# Reviewing an antibody Fv designed against an MbtH-like protein

## The starting design

The starting design was a 229-residue antibody Fv directed at a bacterial MbtH-like domain-containing protein.

Target sequence: MASEDLQQDEVLFQVVVNHEEQYSIWPQHKLVPHGWSGVGTSGDKATCLEWIRKVWVDMRPLSVR

Starting Fv: VH: QVQLQQPGAELVKPGASVKLSCKASGYNFIKSPMHWVKQRPGRGLEWIGRIEPALDDAKYNEKFKSKATLTVDKPSSTAYMQLSSLTSEDSAVYYCARTVFGRNTPLYYWGQGTTLTVSS VL: QAVVTQESALTTSPGETVTLTCRSSTGAITESDHANWVQEKPDHLFTGLIGGTSYRMPGVPARFSGSLIGDKAALTITGAQTEDEAIYFCALRLGLTLVFGGGTKLTVL

Predicted starting complex, target first:
Amino acid sequence: MASEDLQQDEVLFQVVVNHEEQYSIWPQHKLVPHGWSGVGTSGDKATCLEWIRKVWVDMRPLSVR
Amino acid sequence: QVQLQQPGAELVKPGASVKLSCKASGYNFIKSPMHWVKQRPGRGLEWIGRIEPALDDAKYNEKFKSKATLTVDKPSSTAYMQLSSLTSEDSAVYYCARTVFGRNTPLYYWGQGTTLTVSS
Amino acid sequence: QAVVTQESALTTSPGETVTLTCRSSTGAITESDHANWVQEKPDHLFTGLIGGTSYRMPGVPARFSGSLIGDKAALTITGAQTEDEAIYFCALRLGLTLVFGGGTKLTVL
């Protein structure tokens, strides 16, 4: 796939969180959507998803915990 | 009450290695990267690198890749920086500083710094 | 190798508005660079002031504000006070690295 040949580790993401402590990823260079904030972790997509896997162990919204 | 505790001083000989510690308390250690910063008198601040405790993954300033090694001990919530092949240029105050959860603020809380003196 | 540049020194007077700037050698600073501002006072007392370009840390006086102005990140002190005399560092997240500026010594006379 031609586009993947150019995506060496320069496509960066950030981990974002909402007020319910639910996590997602977002492109590092784009403005974070309203209601979400960066947590300070960035890397390629796999790195950010692995971070979420290790940190977000209680997936219930914060308000019901 | 976030606290980052560092030893106040270390005295070492040229050519040796040293391992500086930063013991964290008051927050979830794995949710926040730990940054390390060098300060020499009159020279400002230099970012050495950061470590992600959740991933045991470190990223370095290119200048420091052959000088510094960052590690963590998750059970004790302690970050370490090893500096190798010490010279007088390594004499400085070294700080740990952390990112705050839910903010893009990598230098929010600072340790008090460890003064490293490399002297014959 | 990215270089982050700040004014080396600025002088202001109590009650005046002063703006400190931070420039990147790699191009215009954007929100994604997450500009941070840190204050150093005597005895190596570091205080985080601004994160994420404009987020004022809890406990930081309202006279401190962060913004983007043109291609630069800026720290503005509206109504400077004598206790604001300090060294101010900016730091940018450039890719996966963090780069400090050289620091600005602010004198308030």

Residues are numbered sequentially along each chain, without an antibody numbering scheme. All structures and outcomes here were computed, and none was confirmed by experiment.

The Fv lay across a target helix and the neighbouring loops. On the helix, heavy-chain Lys31 rested against Val55 and heavy-chain Leu55 against Glu50 and Trp51. Heavy-chain Glu52 hydrogen-bonded to target Trp51 and Thr41. Along the target loop containing Thr41, heavy-chain Pro33 met Gly40, and heavy-chain Arg103 paired its backbone with that of Gly38. Light-chain Ser32, Arg93 and Gly95 engaged the target's Gln28 and His29, while light-chain Leu96 covered target Leu12, Ser42 and Gly43.

## Heavy-chain T99P

Thr99, in CDR-H3, only grazed target Val39 and Gly40. Proline in its place was predicted to be advantageous and was carried forward. The ring settled against Gly40. Glycine leaves the backbone exposed, and a compact, nonpolar ring probably suited that flat surface.

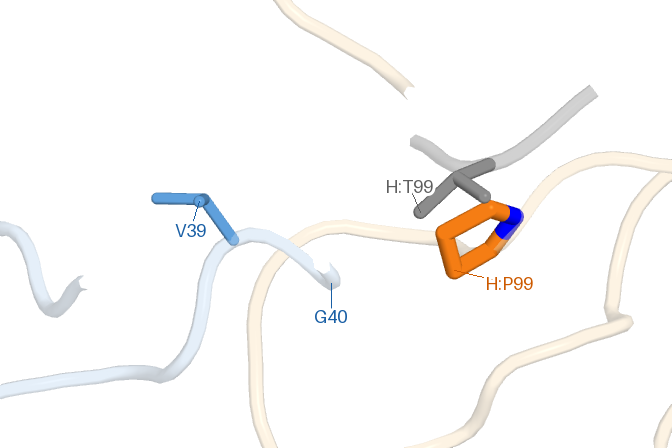
Heavy-chain T99P beside target Val39 and Gly40, with the old side chain gray, the new one orange and target residues blue. These views use one predicted model apiece and draw its polar contacts as dashes; a bond that most other predictions lack is treated as absent in the text.

## Heavy-chain F101P + light-chain I29M

Heavy-chain Phe101 lay against target Val17 and Val39, whereas light-chain Ile29, in CDR-L1, had no lasting contact. The pair outperformed the best design so far in silico, and both were kept. Pro101 merely brushed target Ser37, Gly38 and Val39, Met29 stayed off the target, and light-chain His34 lost its packing and hydrogen bond with target Gln28. These contacts do not explain the gain. Proline may have stiffened CDR-H3 usefully, but neither substitution was tested alone.

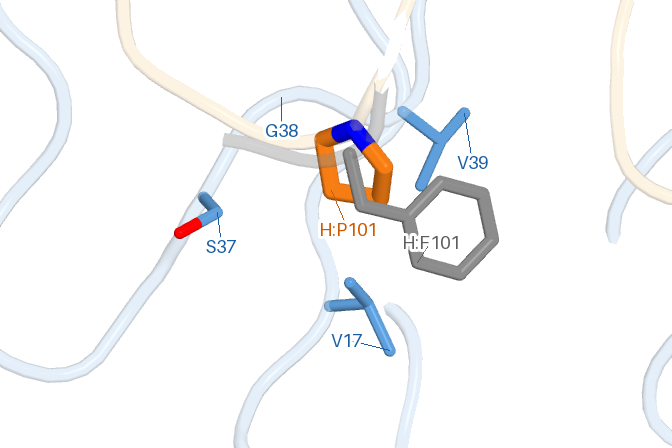
Heavy-chain F101P near target Val17, Ser37, Gly38 and Val39.

## Light-chain S32N + R93K

By now Ser32 only skimmed target His29, while Arg93, in CDR-L3, leaned on target Gln28. The two substitutions were predicted to be tolerated, with no gain, and were not kept. Asn32 remained marginal, and Lys93 lightly met target Gln28 and Ser42, suggesting that the arginine's packing was dispensable.

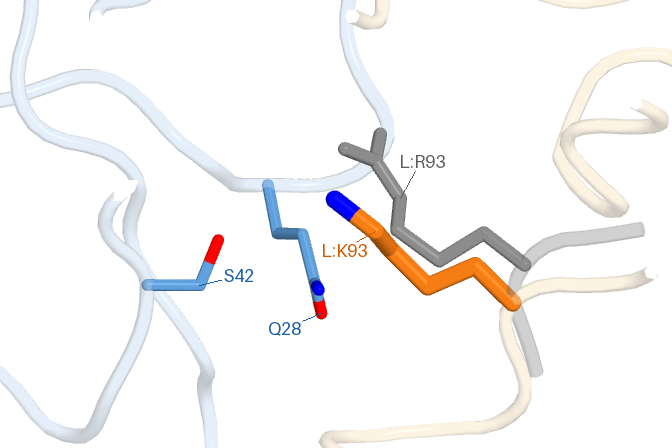
Light-chain R93K near target Gln28 and Ser42.

## Heavy-chain L55P + G102R

Leu55, in CDR-H2, sat against target Glu50 and Trp51, and Gly102, in CDR-H3, now made the backbone hydrogen bond with target Gly38. This variant was a far poorer predicted binder and could not be placed reliably on the target. Proline may have distorted CDR-H2, or arginine may have crowded the closely paired backbones.

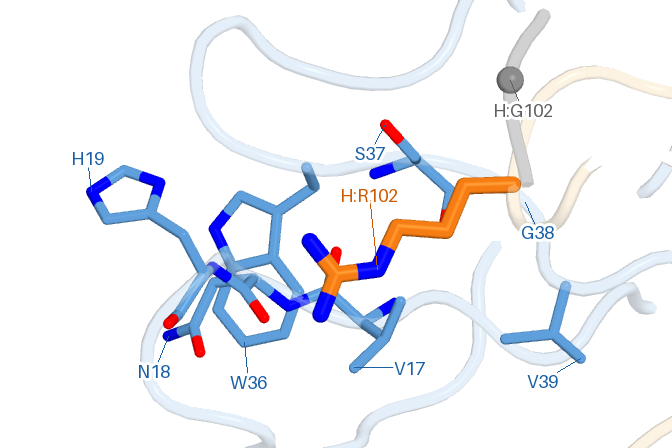
Heavy-chain G102R, laid onto the earlier design's pose, near target Val17, His19, Ser37, Gly38 and Val39.

## Light-chain L94Y

Leu94, in CDR-L3, made no consistent contact with the target. Tyrosine was predicted to be harmless but no improvement, so leucine stayed. The new ring did not engage the target either, which probably explains the indifference.

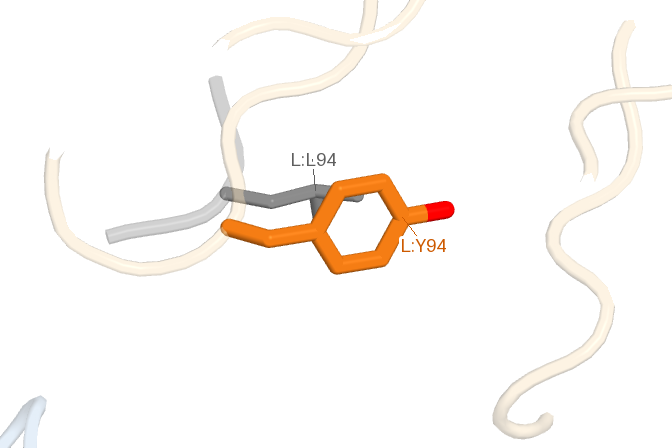
Light-chain L94Y, with no target residue close enough to be drawn.

## Heavy-chain L55V + P99Y

Leu55 covered Glu50 and Trp51 on the target helix, and Pro99 rested on target Gly40. Replacing both was predicted to be severely damaging. Yet Val55 kept the same partners, and Tyr99 lay against target Val39 and Gly40. Heavy-chain Arg50 even gained a hydrogen bond to the backbone of target Ser42, and heavy-chain Ala54 reached target Trp51. The contacts leave the loss unexplained, though a shorter side chain at 55 or a bulkier one at 99 may have fitted less well.

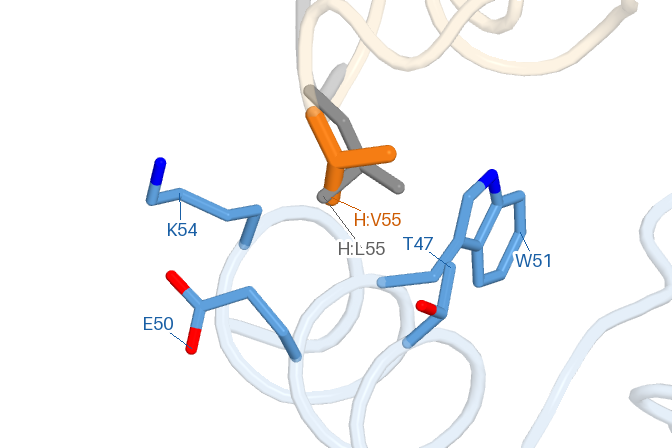
Heavy-chain L55V beside target Thr47, Glu50, Trp51 and Lys54.

## Heavy-chain N104Y + light-chain R93T

Heavy-chain Asn104, in CDR-H3, had no stable partner, and light-chain Arg93 lay against target Gln28. The variant was a better predicted binder and became the best design so far. Tyr104 packed against target Leu31, Thr93 kept only a faint contact with Gln28, and heavy-chain Ala54 came to rest on target Trp51. Covering a leucine with an aromatic ring is a plausible source of the gain, although the substitutions were not separated.

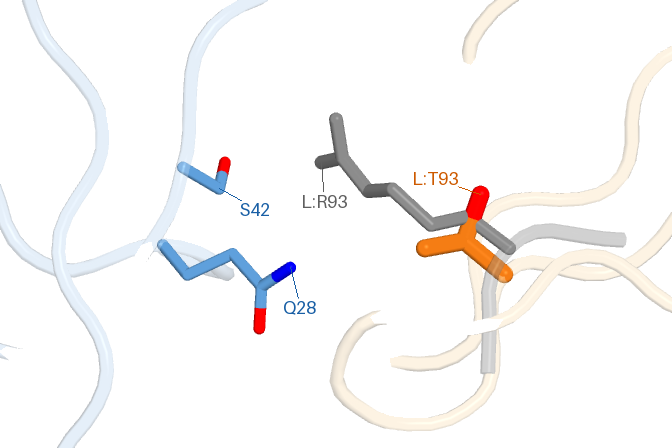
Light-chain R93T near target Gln28 and Ser42.

## Light-chain L96D

Leu96, in CDR-L3, spanned target Leu12, Ser42 and Gly43. Aspartate underperformed in silico. It retained just a glancing contact with Leu12, and heavy-chain Thr105 lost its packing on target Gly38 and Gly40. A short, charged side chain probably could not replace leucine's nonpolar cover, and the effect appeared to spread to CDR-H3.

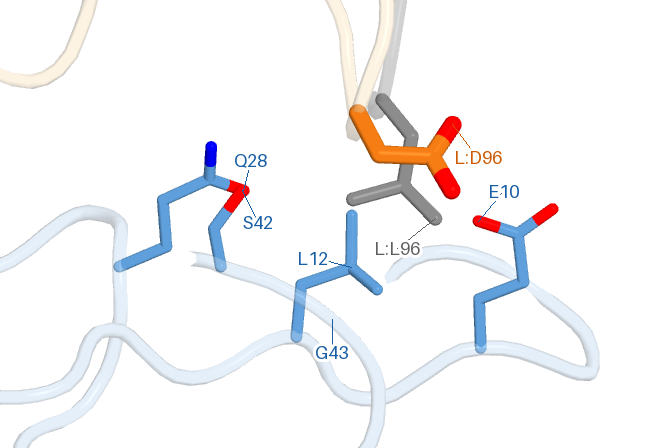
Light-chain L96D near target Glu10, Leu12, Gln28, Ser42 and Gly43.

## Heavy-chain P33I

Pro33, in CDR-H1, sat against target Gly40. Isoleucine here was predicted to be harmful, and it only grazed target Gly40 and Thr41. As both side chains are nonpolar, shape probably made the difference, with proline's ring lying closer to the exposed backbone.

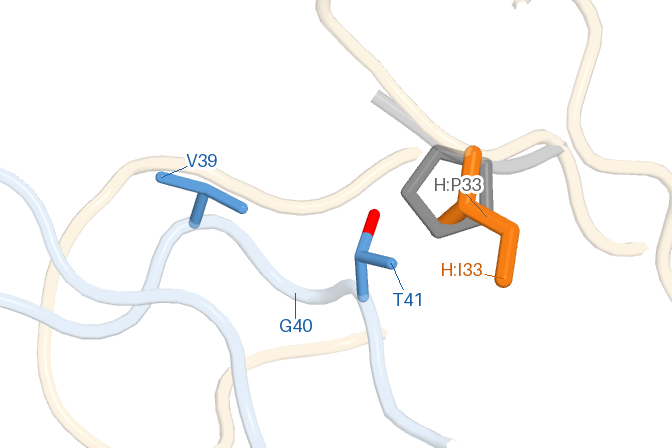
Heavy-chain P33I beside target Val39, Gly40 and Thr41.

## Heavy-chain T105S

Thr105, in CDR-H3, rested on target Gly38 and Gly40. Serine, which lacks only threonine's methyl group, gave a poorer predicted binder. Ser105 made no lasting contact, and heavy-chain Arg103 and Tyr104 both lost their packing on target Leu31. The methyl group likely filled space over the glycines and helped hold its neighbours in position.

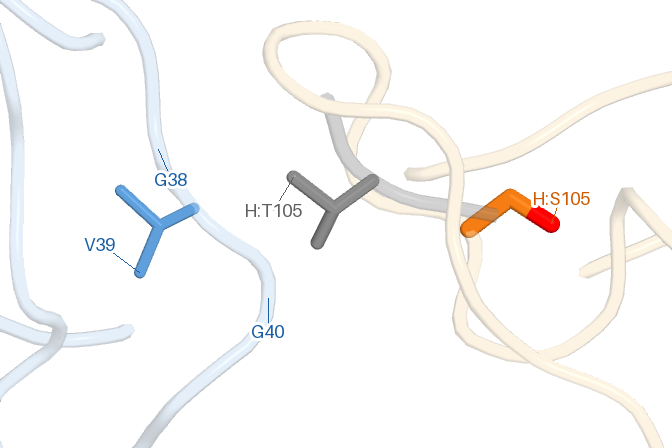
Heavy-chain T105S beside target Gly38, Val39 and Gly40.

## Heavy-chain K31W + light-chain G95D

Heavy-chain Lys31, in CDR-H1, lay against target Val55, and the backbone of light-chain Gly95, in CDR-L3, hydrogen-bonded to target Gln28. Together the substitutions were predicted to be very harmful, and no dependable binding arrangement emerged. Tryptophan may have been too bulky beside the helix, or aspartate may have disturbed a backbone shape that needed glycine.

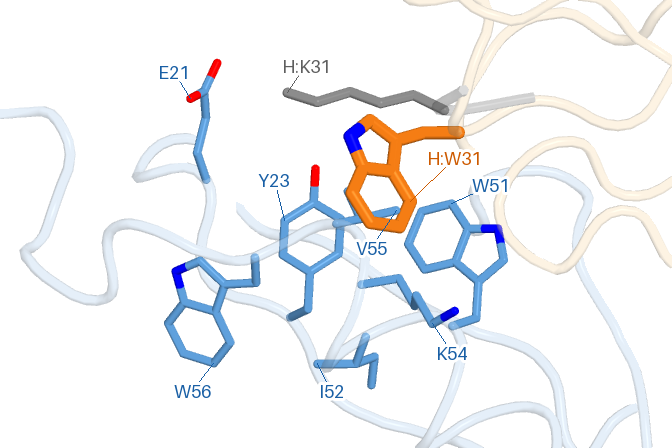
Heavy-chain K31W, laid onto the earlier design's pose, near target Glu21, Tyr23, Trp51, Lys54 and Val55.

## Heavy-chain G102N + Y104R

Gly102 paired with the backbone of target Gly38, and Tyr104 covered target Leu31. This variant underperformed the best design so far by a wide margin in silico. Asn102 packed against target Ser37 and hydrogen-bonded to it, in place of the Gly38 pairing, while Arg104 still met Leu31. Elsewhere, heavy-chain Ala54, Arg103 and Thr105 lost their packing on target Trp51, Leu31 and Gly38, respectively. The new hydrogen bond apparently did not make up for a more loosely seated loop, whichever substitution caused that.

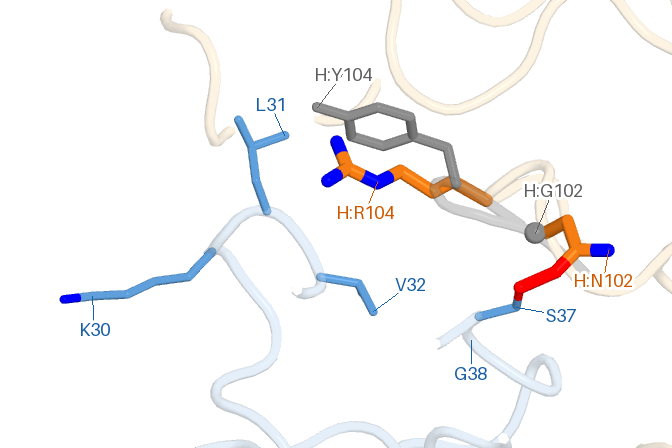
Heavy-chain G102N + Y104R near target Lys30, Leu31, Val32, Ser37 and Gly38.

## Heavy-chain L55Y

Leu55 packed against Glu50 and Trp51 on the target helix. Tyrosine alone was predicted to be highly damaging, leaving the Fv's position on the target uncertain. The site seemed to need leucine's size and shape, which would also fit the earlier results with proline and valine, though each of those came with a second substitution.

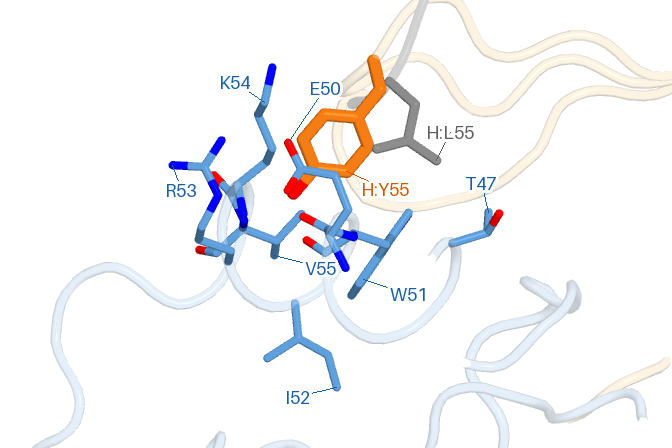
Heavy-chain L55Y, laid onto the earlier design's pose, near target Thr47, Glu50, Trp51, Lys54 and Val55.

## Heavy-chain L55W + G102N

Leu55 contacted target Glu50 and Trp51, and Gly102 held the backbone bond to target Gly38. Changing both produced a much poorer predicted binder with no trustworthy placement. Tryptophan may have crowded the helix, but Asn102 had also appeared in a poor variant, so either could have been responsible.

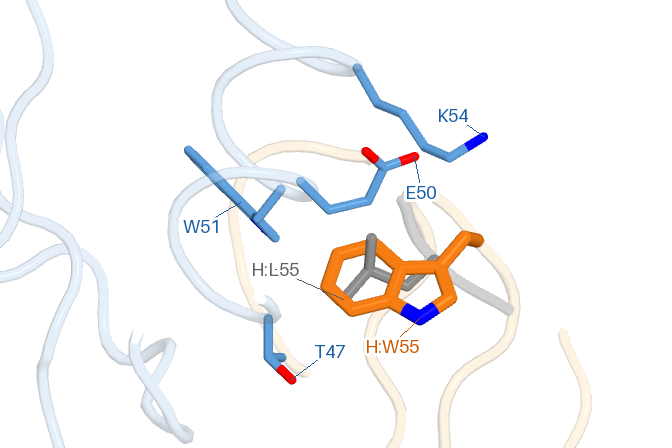
Heavy-chain L55W near target Thr47, Glu50, Trp51 and Lys54.

## Heavy-chain G102L + R103Y

Next to Gly102 and its bond with target Gly38, Arg103 lay along target Leu31 and hydrogen-bonded to the backbone of target Val32. The pair was predicted to be harmful. Leu102 only skimmed target Ser37 and Gly38, and Tyr103 found no steady partner. Losing the hydrogen bonds at both positions probably loosened CDR-H3.

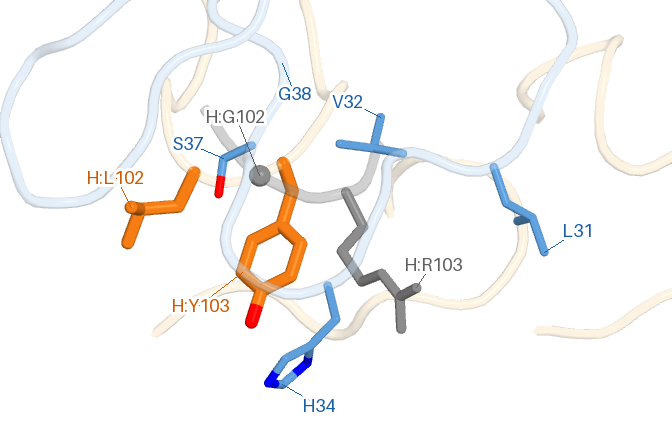
Heavy-chain G102L + R103Y near target Leu31, Val32, His34, Ser37 and Gly38.

## Heavy-chain P33Y + light-chain H34Q

Heavy-chain Pro33 rested on target Gly40, and light-chain His34, in CDR-L1, on target His29. In silico the variant underperformed badly, and its position on the target was unresolved. A large side chain at 33 may have fitted poorly over the glycine, in line with the isoleucine result, but the share due to H34Q was unknown.

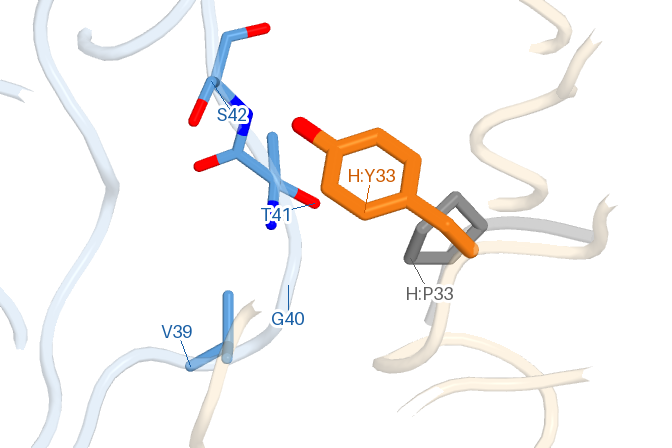
Heavy-chain P33Y, laid onto the earlier design's pose, near target Val39, Gly40, Thr41 and Ser42.

## Heavy-chain G102E + light-chain L96S

Heavy-chain Gly102 bonded to the backbone of target Gly38, and light-chain Leu96 covered target Leu12, Ser42 and Gly43. The combination was predicted to be strongly damaging. Glu102 preserved the backbone bond, but Ser96 scarcely reached Leu12. New contacts formed between heavy-chain Arg50 and the backbone of target Ser42, heavy-chain Arg103 and target Val32, and light-chain Tyr55 and target Leu31. They apparently could not offset the lost leucine packing, the added glutamate, or both.

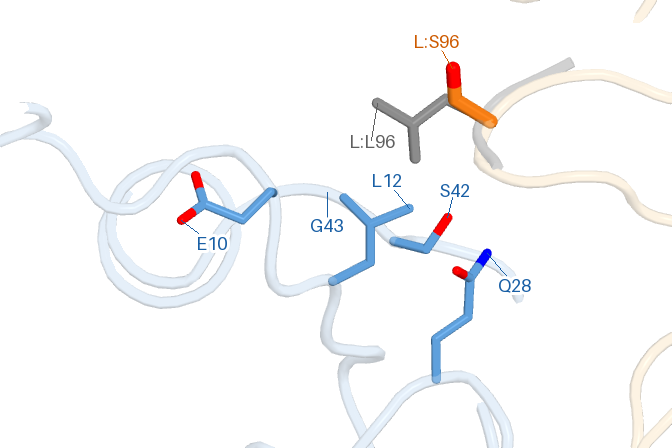
Light-chain L96S near target Glu10, Leu12, Gln28, Ser42 and Gly43.

## Heavy-chain P99K + R103E

Pro99 sat on target Gly40, while Arg103 met target Leu31 and the backbone of target Val32. This variant was a far poorer predicted binder. Glu103 kept both interactions and also packed against Val32, but Lys99 had no stable contact, and heavy-chain Thr105 came away from target Gly38 and Gly40. Lost packing over the glycines was a likely cause, though the charge reversal at 103 could not be ruled out.

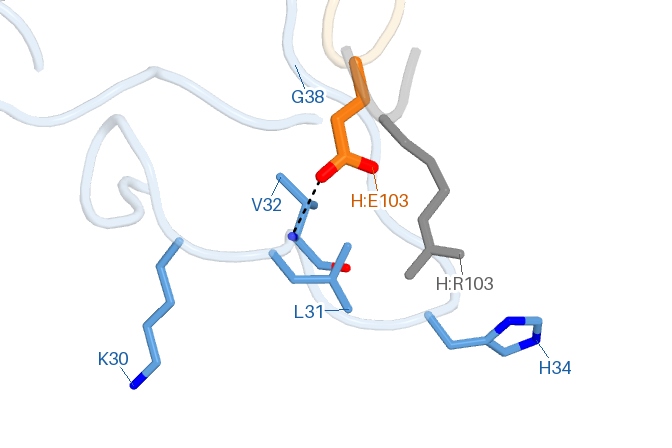
Heavy-chain R103E near target Lys30, Leu31, Val32, His34 and Gly38.

## The best design and what the target wants

The best design overall carried heavy-chain T99P + F101P + N104Y and light-chain I29M + R93T. It was a far better predicted binder than the starting Fv, and its interface was modelled with confidence.

Final Fv: VH: QVQLQQPGAELVKPGASVKLSCKASGYNFIKSPMHWVKQRPGRGLEWIGRIEPALDDAKYNEKFKSKATLTVDKPSSTAYMQLSSLTSEDSAVYYCARPVPGRYTPLYYWGQGTTLTVSS VL: QAVVTQESALTTSPGETVTLTCRSSTGAMTESDHANWVQEKPDHLFTGLIGGTSYRMPGVPARFSGSLIGDKAALTITGAQTEDEAIYFCALTLGLTLVFGGGTKLTVL

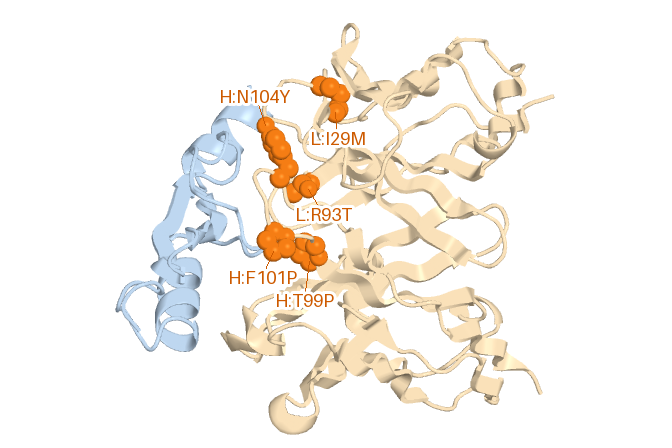
The whole final complex, with the target pale blue, the binder pale orange and side chains that differ from the start as orange spheres.

The predictions favored compact side chains over the target loop around Gly38 and Gly40: proline at heavy-chain 33 and 99, and threonine at heavy-chain 105. Each was supported by a single substitution. Glycine at heavy-chain 102 paired with the target backbone, and every variant that replaced it fared worse, although always alongside another change.

On either side of that loop, the predictions favored leucine, at heavy-chain 55 against target Glu50 and Trp51, and at light-chain 96 over target Leu12, Ser42 and Gly43. Heavy-chain Arg103 and Tyr104 covered target Leu31, and heavy-chain Lys31 and light-chain His34 and Gly95 held the edges, with less certain individual contributions. Heavy-chain Glu52 still hydrogen-bonded to target Thr41 and Trp51 but was never varied. Light-chain 32, 93 and 94 appeared more permissive.

The predictions argued against aromatic bulk at heavy-chain 55, short polar side chains at light-chain 96, and either enlarging or trimming the residues over the target's glycines. New contacts elsewhere did not rescue variants that disturbed these close fits.